# Shaping a minibinder for L-2,4-diaminobutyric acid acetyltransferase

The target, L-2,4-diaminobutyric acid acetyltransferase from Mycobacteriales: MRPDNESAIPSTVPDTVHTAETPSRRAETGPLTELRSPGISDGVRMWEIARDSRVLDLNSSYAYVLWCRDFAATSIVAEVDGRVGGFATAFVRPRVPDTLFLWQIAVDEQLRGQRLAAAMLNELLDRVADRGITRLETTISPDNPASQALFTGVARHRGVPITRQPLFTAEDFPPGHEPEELYTVGAPRA

The starting 87-residue minibinder: MTEEDRKQFVSDFLEEFSKLSPADREQTLSILKALFKQQGIDTSDVDFSNPSPEDQQKLGEKLFQILAKGDPQAIDAIYDLMDYMAQ

Predicted complex (target, then binder):
Amino acid sequence: MRPDNESAIPSTVPDTVHTAETPSRRAETGPLTELRSPGISDGVRMWEIARDSRVLDLNSSYAYVLWCRDFAATSIVAEVDGRVGGFATAFVRPRVPDTLFLWQIAVDEQLRGQRLAAAMLNELLDRVADRGITRLETTISPDNPASQALFTGVARHRGVPITRQPLFTAEDFPPGHEPEELYTVGAPRA
Amino acid sequence: MTEEDRKQFVSDFLEEFSKLSPADREQTLSILKALFKQQGIDTSDVDFSNPSPEDQQKLGEKLFQILAKGDPQAIDAIYDLMDYMAQ
């Protein structure tokens, strides 16, 4: 017997004059999706999604947990029916304060095909817009057309240009790694 | 998605494609070519530099193949491209 749980403080919810708030009718029959900042408790799940991805460089679980502490305001998770199913890790470039750099974006395999990545990016960009961030950078390998399409579509949806230029060559990595091209969403720097 | 839904989507996709500026067309074709290659769909019968009406019909047939194969990530990419074109 757990007496603390059985200690029924008689808690009456006042049946007060408040007409009960009407439940929100946001979702009809589909899964409930919440786009929110990560917290520390999300880090291991983000690591699992990255580990189970075949295309992402996997970082230590410590990196994702620390990211959720220090970069939560510039990152986002998609919680679907109470469980995180996607994430984007991003930070403001330290010497380029108008530019958000997106490090990784991933969606759990079972949740792909629902446009979650695009939803996460657009919500993240909306959330950071009043912080003076006018530009999104990311790197995409030439063999990743899904990410190319994703960022191209987001740029058009937001009415801003997208450009591509070399950044990291294959020689910047251990053998077997593809080059990474810089994609910039937003107006060019003056 | 039914076969009729896929046919309608491909028709809508090609209609938006036909309206693209030369620069947007080049961007879209570059991504499509990489996507078809990733999905194992042969593209040697299409001139991606200046697609003819026959080439565009072949692009539609290849898009239908992707939709029928049902890879969710590829489908998301196709929807992202539709958003790009339809603005």

The target site combines a helical face, running from P145 to H157, with a loop spanning R112 to R115. The binder meets it with helix 2, helix 4 and its C-terminal tail. Residues numbered above 87 always belong to the target. Every structure and effect on binding here is a computed estimate, not a measurement.

Each mutant is made from, and compared with, the best design so far, called the working design.

## Binder helix 4 and the tail

Q: Binder Y79 rests against target R115, while D80 forms a salt bridge with R115 and touches A149 and L150. Is Y79F+D80V predicted to bind more strongly or more weakly than the start?

A: More weakly. The binder shifts, F79 has no lasting contact, and V80 keeps only A149. Losing the charge pair is a plausible cause, though either substitution could contribute.

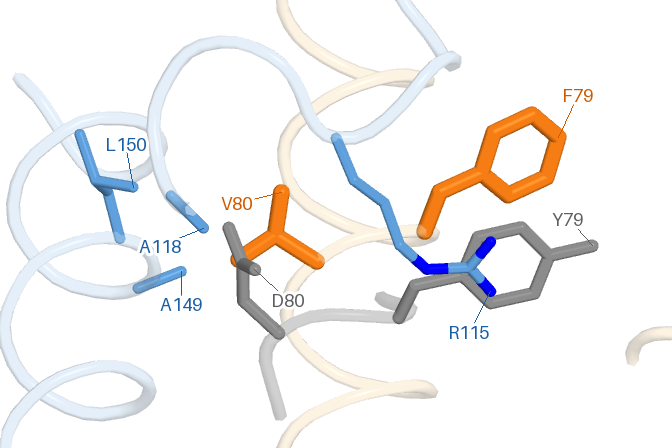
Y79F+D80V near target R115, A149 and L150, with old side chains gray, new ones orange and target residues blue. Each close-up shows one of several predicted models, with close polar atoms joined by dashes; some don't hold up in repeat predictions, and the text doesn't count them.

Q: Binder P72 touches R112, and D80 pairs with R115. Is P72E+D80N modelled as a tighter or looser binder?

A: Looser. In a shifted pose, N80 hydrogen-bonds to the A146 backbone but lacks the salt bridge, and E72 sits near the like-charged E109. Both may hurt.

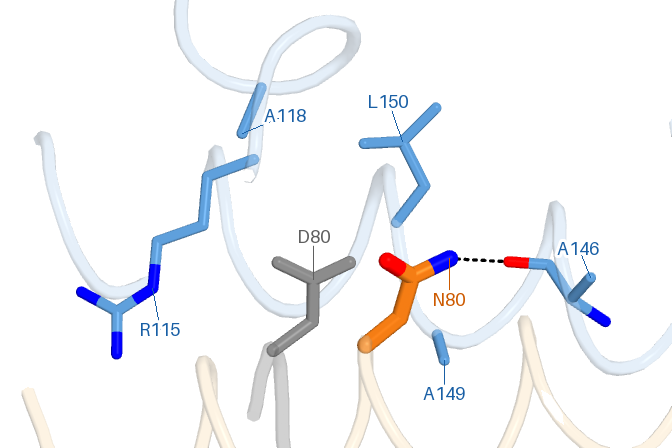
D80N beside target R115, A146, A149 and L150.

Q: Binder Y84 lies against T152 and R156, with a backbone hydrogen bond to R156. Imagine changing only this residue, with Y84R. How would predicted affinity compare?

A: It is much lower, and no reliable binding arrangement emerges. Arginine removes the aromatic ring and probably brings unwelcome positive charge toward R156.

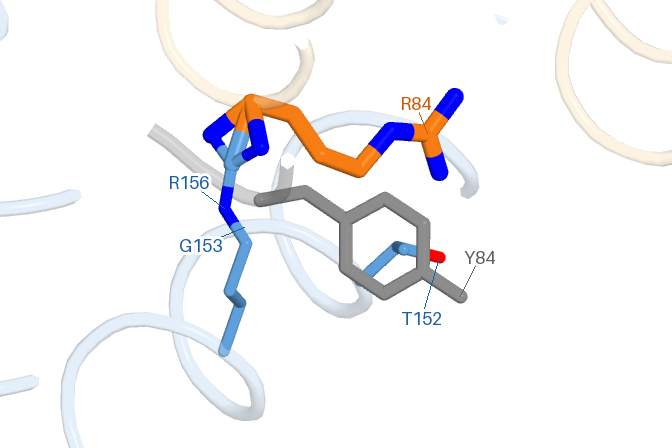
Y84R beside target T152, G153 and R156.

## Binder helix 2 and its neighbours at the interface

Q: Binder Q27 hydrogen-bonds to T152. Is predicted binding preserved with Q27L?

A: Preserved and improved, so Q27L enters the working design. Leucine nestles against T152 and R164, and binder S30 gains a hydrogen bond to R164. Threonine's methyl group and arginine's hydrocarbon stem may suit a nonpolar partner.

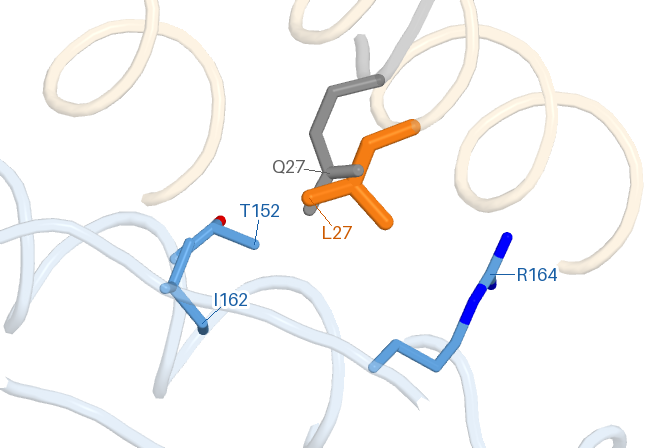
Q27L among target T152, I162 and R164.

Q: Binder D24 forms a salt bridge with R156, and Q38 touches P145. Would D24L+Q38M be expected to mature affinity?

A: No, it sharply erodes predicted affinity, leaving the binder's placement uncertain. Leucine cannot pair with the charge of R156, a likely cost, although Q38M may share responsibility.

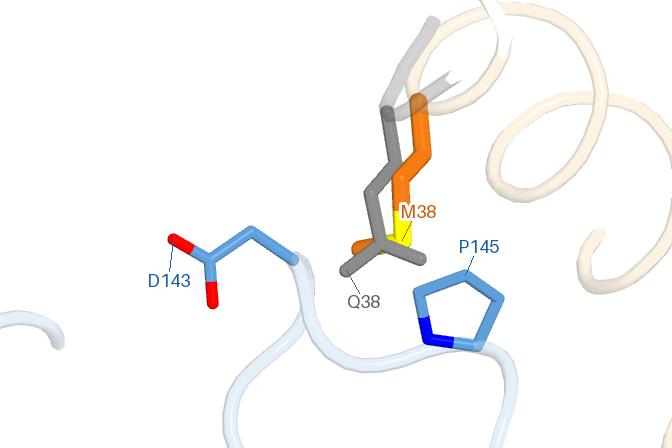
Q38M near target D143 and P145.

Q: Binder D80 pairs with R115, and Y84 leans on T152 and R156. Is D80T+Y84D predicted to bind worse than the working design?

A: Yes, far worse, with no dependable pose. Removing a salt bridge and aromatic packing together probably leaves this end of the binder poorly held.

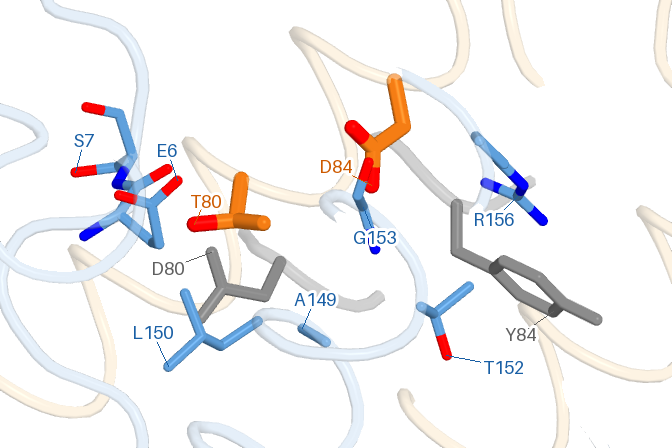
D80T+Y84D with target A149, L150, T152 and R156.

Q: Binder L27 touches T152 and R164, while D76 hydrogen-bonds to the backbone of G113, Q114 and R115. Is L27R+D76E a stronger or weaker binder in the prediction?

A: Much weaker. R27 reaches the I162 backbone, but binder S30 loses its bond to R164, and E76 misses Q114. Arginine may repel R164, and glutamate may be too long for the loop.

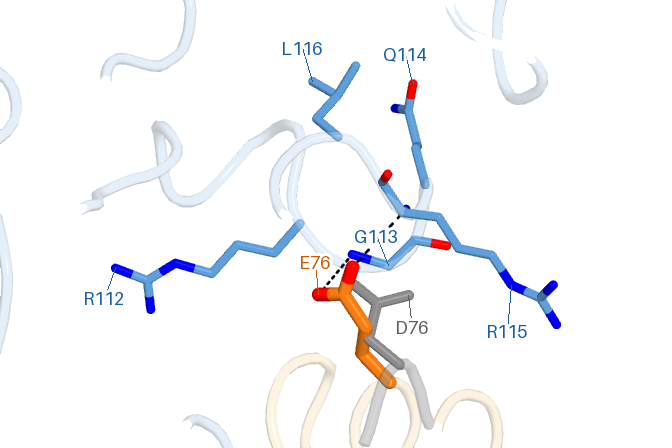
D76E against target residues R112 to L116.

## Around target R115 and R156

Q: Binder E16 has no lasting target contact, Q73 touches A146, and Y79 touches R115. Is E16F+Q73E+Y79L computed to bind more tightly or more loosely?

A: More tightly, and all three substitutions are carried forward. F16 lies against R156, E73 forms a salt bridge with R112, and L79 stays on R115. Binder D83 also gains a hydrogen bond to H157. Aromatic rings and acids both complement arginine, which may explain the gain, but no single substitution can claim it.

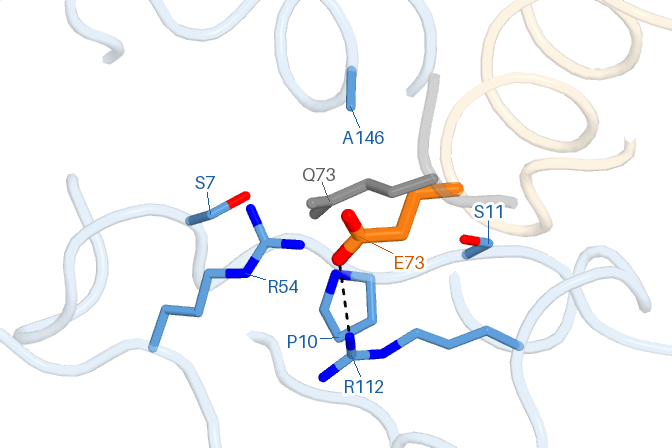
Q73E with target R54, R112 and A146.

Q: Binder D83 pairs with R115 and hydrogen-bonds to H157, while Q87 now has no regular partner. Does D83E+Q87E preserve predicted binding?

A: No, it is greatly reduced. E83 keeps both interactions and adds G153, E87 stays unengaged, and the binder moves, losing the backbone bond from Y84 to R115. These contacts do not readily explain so large a drop.

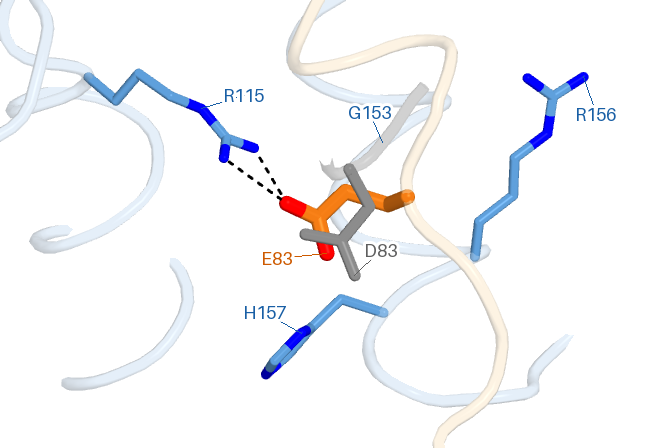
D83E near target R115, G153 and H157.

Q: Binder D76 holds the target loop's backbone, L81 contacts A149, T152 and R156, and D83 engages R115 and H157. Imagine D76G+L81E+D83P. How would its computed affinity compare?

A: It is far lower, without a trustworthy pose. Glycine and proline remove polar anchors and may distort the backbone, while glutamate puts charge at a nonpolar contact. Any of these could be responsible.

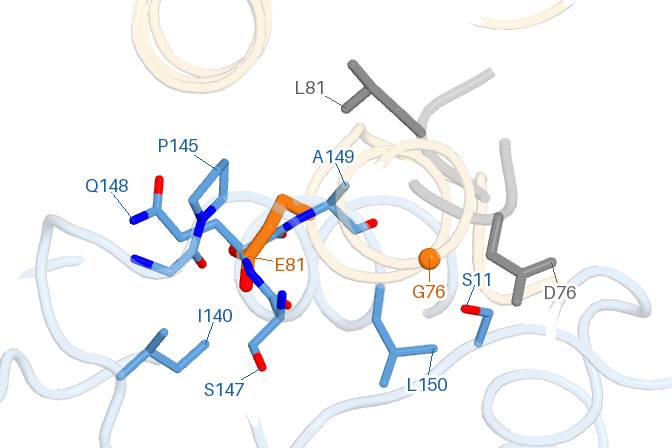
D76G+L81E laid onto the earlier pose, with target P145, Q148, A149 and L150.

Q: Binder A34 sits against P145, and E73 pairs with R112. Would A34Y+E73H count as affinity maturation in the model?

A: No, predicted affinity falls steeply and the binding mode becomes unclear. Tyrosine may crowd P145, and histidine gives up the negative charge facing R112.

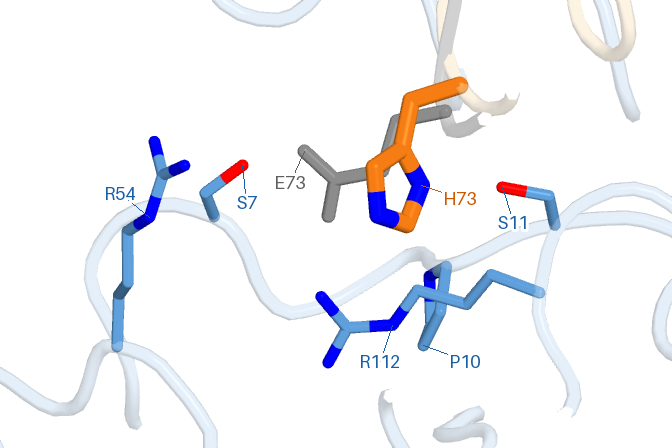
E73H laid onto the earlier pose, with target R54 and R112.

Q: Binder D80 pairs with R115 and touches L150. Is D80V alone expected to bind worse?

A: Yes, much worse. Valine only grazes A149, L150 and G153, and the displaced binder loses contacts made by F16, S30 and D76. With the substitution isolated, the result suggests that aspartate helps position the whole interface.

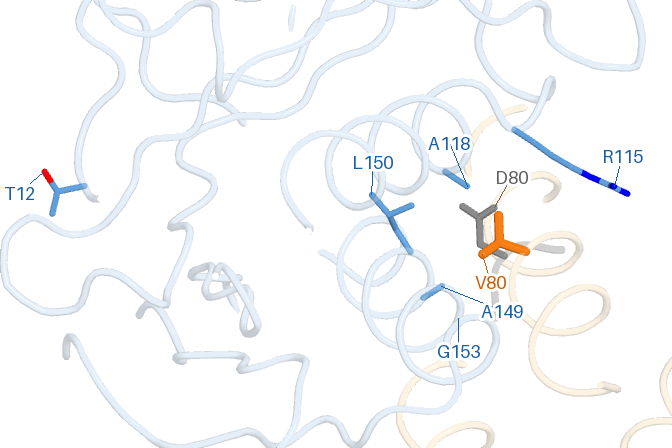
D80V with target R115, A149, L150 and G153.

## The binder's two ends

Q: Binder S11, in helix 1, makes no consistent target contact. Is S11A predicted to be a stronger or weaker binder?

A: Neither, it is about on par, and the working design keeps serine. Although the pose shifts, alanine also finds no partner, which probably explains the indifference.

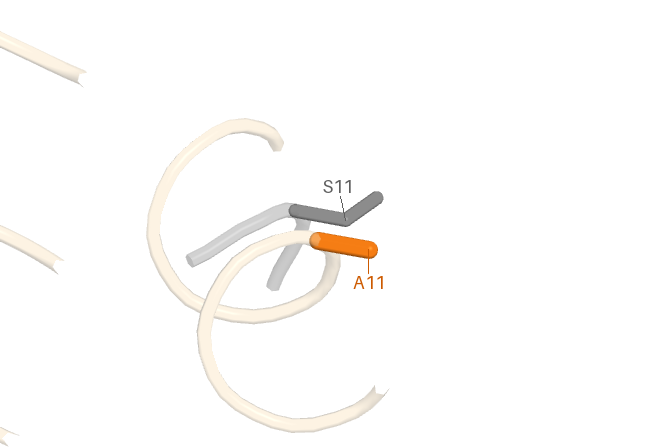
S11A, with no target residue close enough to draw.

Q: Neither M85 nor Q87 in the binder's tail steadily touches the target. Is M85F+Q87D modelled as tighter or looser?

A: Tighter, and both substitutions join the working design. Neither new residue makes a lasting target contact, so the contacts leave this gain unexplained.

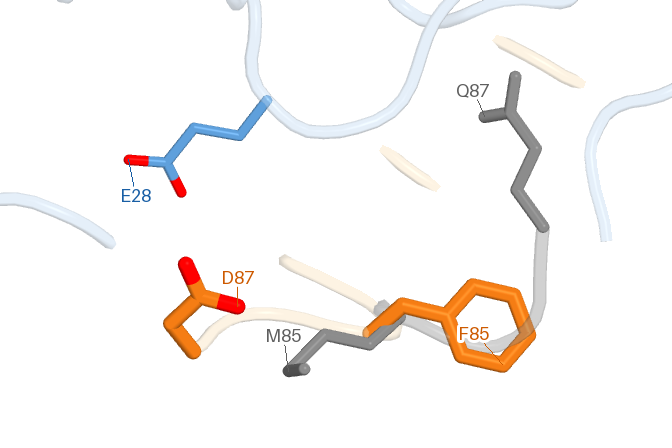
M85F+Q87D with target E28, the old binder laid onto the new pose.

## The target's helical face

Q: Binder L81 rests on A149 and T152 and has a backbone hydrogen bond to R156. Imagine L81D alone. How would predicted affinity compare?

A: It is far lower. D81 gains a salt bridge with R156 and a hydrogen bond to H157, but the binder shifts, breaking the bonds from D76 to Q114 and from D83 to H157. The new polar contacts apparently cannot replace leucine's nonpolar fit.

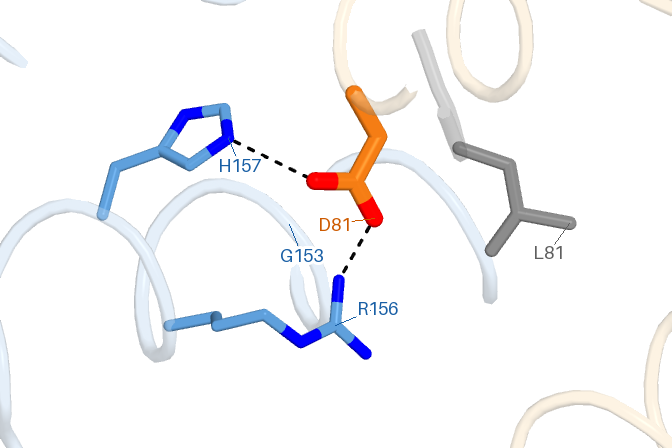
L81D with target G153, R156 and H157, the old binder laid onto the new pose.

Q: Binder D80 still engages R115 and L150. With the new tail in place, is predicted binding preserved under D80V?

A: No, it is severely reduced, and no convincing pose emerges. The altered tail seemingly cannot compensate for the missing salt bridge.

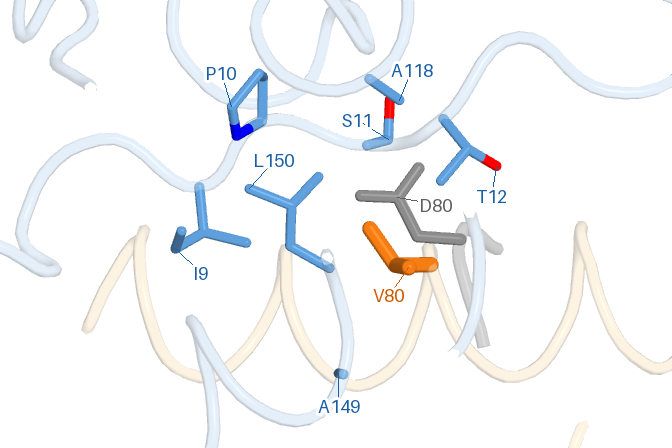
D80V near target A118, A149 and L150.

Q: Binder A34 and A77 sit against P145 and A146, respectively. Would A34V+A77K be expected to mature affinity?

A: No, it heavily erodes predicted affinity, and the binder cannot be placed reliably. Larger side chains may not fit these close contacts, and lysine adds positive charge at an arginine-rich site.

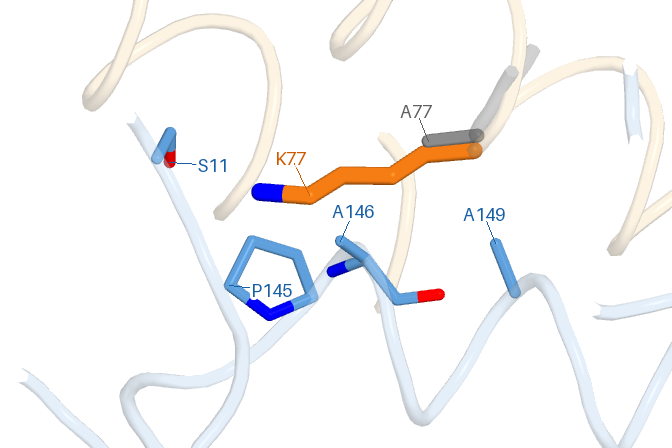
A77K laid onto the earlier pose, with target P145, A146 and A149.

Q: D80Y replaces the binder aspartate that pairs with R115 and touches L150. Is this mutant predicted to bind worse?

A: Yes, far worse. Tyrosine touches R115, A118, A149 and L150, but the binder moves, and D76 and L79 lose hydrogen bonds to the target loop. Like valine, asparagine and threonine, it lacks the negative charge this position appears to need.

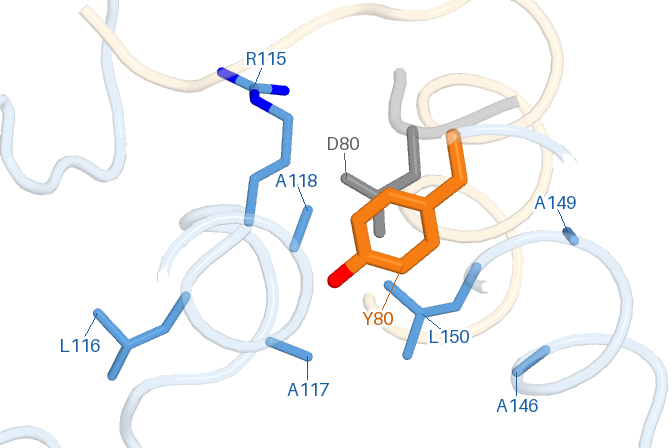
D80Y among target R115, A118, A149 and L150.

## The whole interface

The best design carries E16F+Q27L+Q73E+Y79L+M85F+Q87D. It is predicted to bind far better than the start, with a confidently modelled interface.

Its sequence: MTEEDRKQFVSDFLEFFSKLSPADRELTLSILKALFKQQGIDTSDVDFSNPSPEDQQKLGEKLFQILAKGDPEAIDAILDLMDYFAD

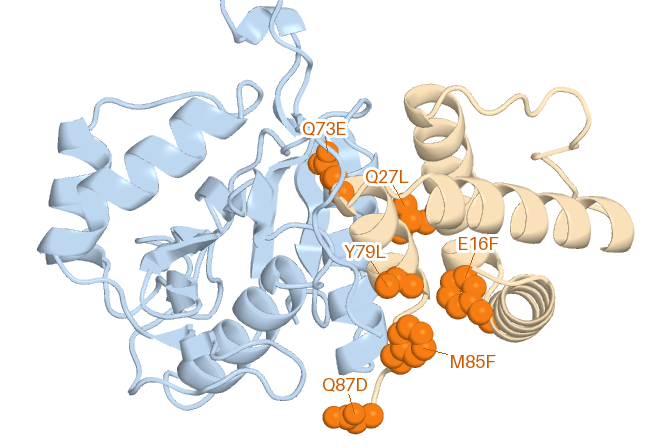
The final complex, with the target pale blue, the binder pale orange and side chains that differ from the start as orange spheres.

The predictions favor acidic anchors facing the target loop, with nonpolar packing along the neighbouring helix. Single substitutions give the clearest support to binder D80 opposite R115, L81 against A149 and T152, and L27 beside R164, and they favor tyrosine over arginine at 84.

Combined substitutions suggest, less firmly, keeping short aspartates at binder positions 76 and 83 and small residues at 34 and 77. F16, E73 and L79 are favored as a group, although the salt bridge from E73 to R112 is absent from the final model. F85 and D87 are favored as a pair.

The predictions argue against neutralizing position 80, putting an acid at 81, crowding P145 and A146, or adding positive charge near the target's arginines. They also caution against gaining new contacts at the expense of hydrogen bonds to the backbone of G113, Q114 and R115.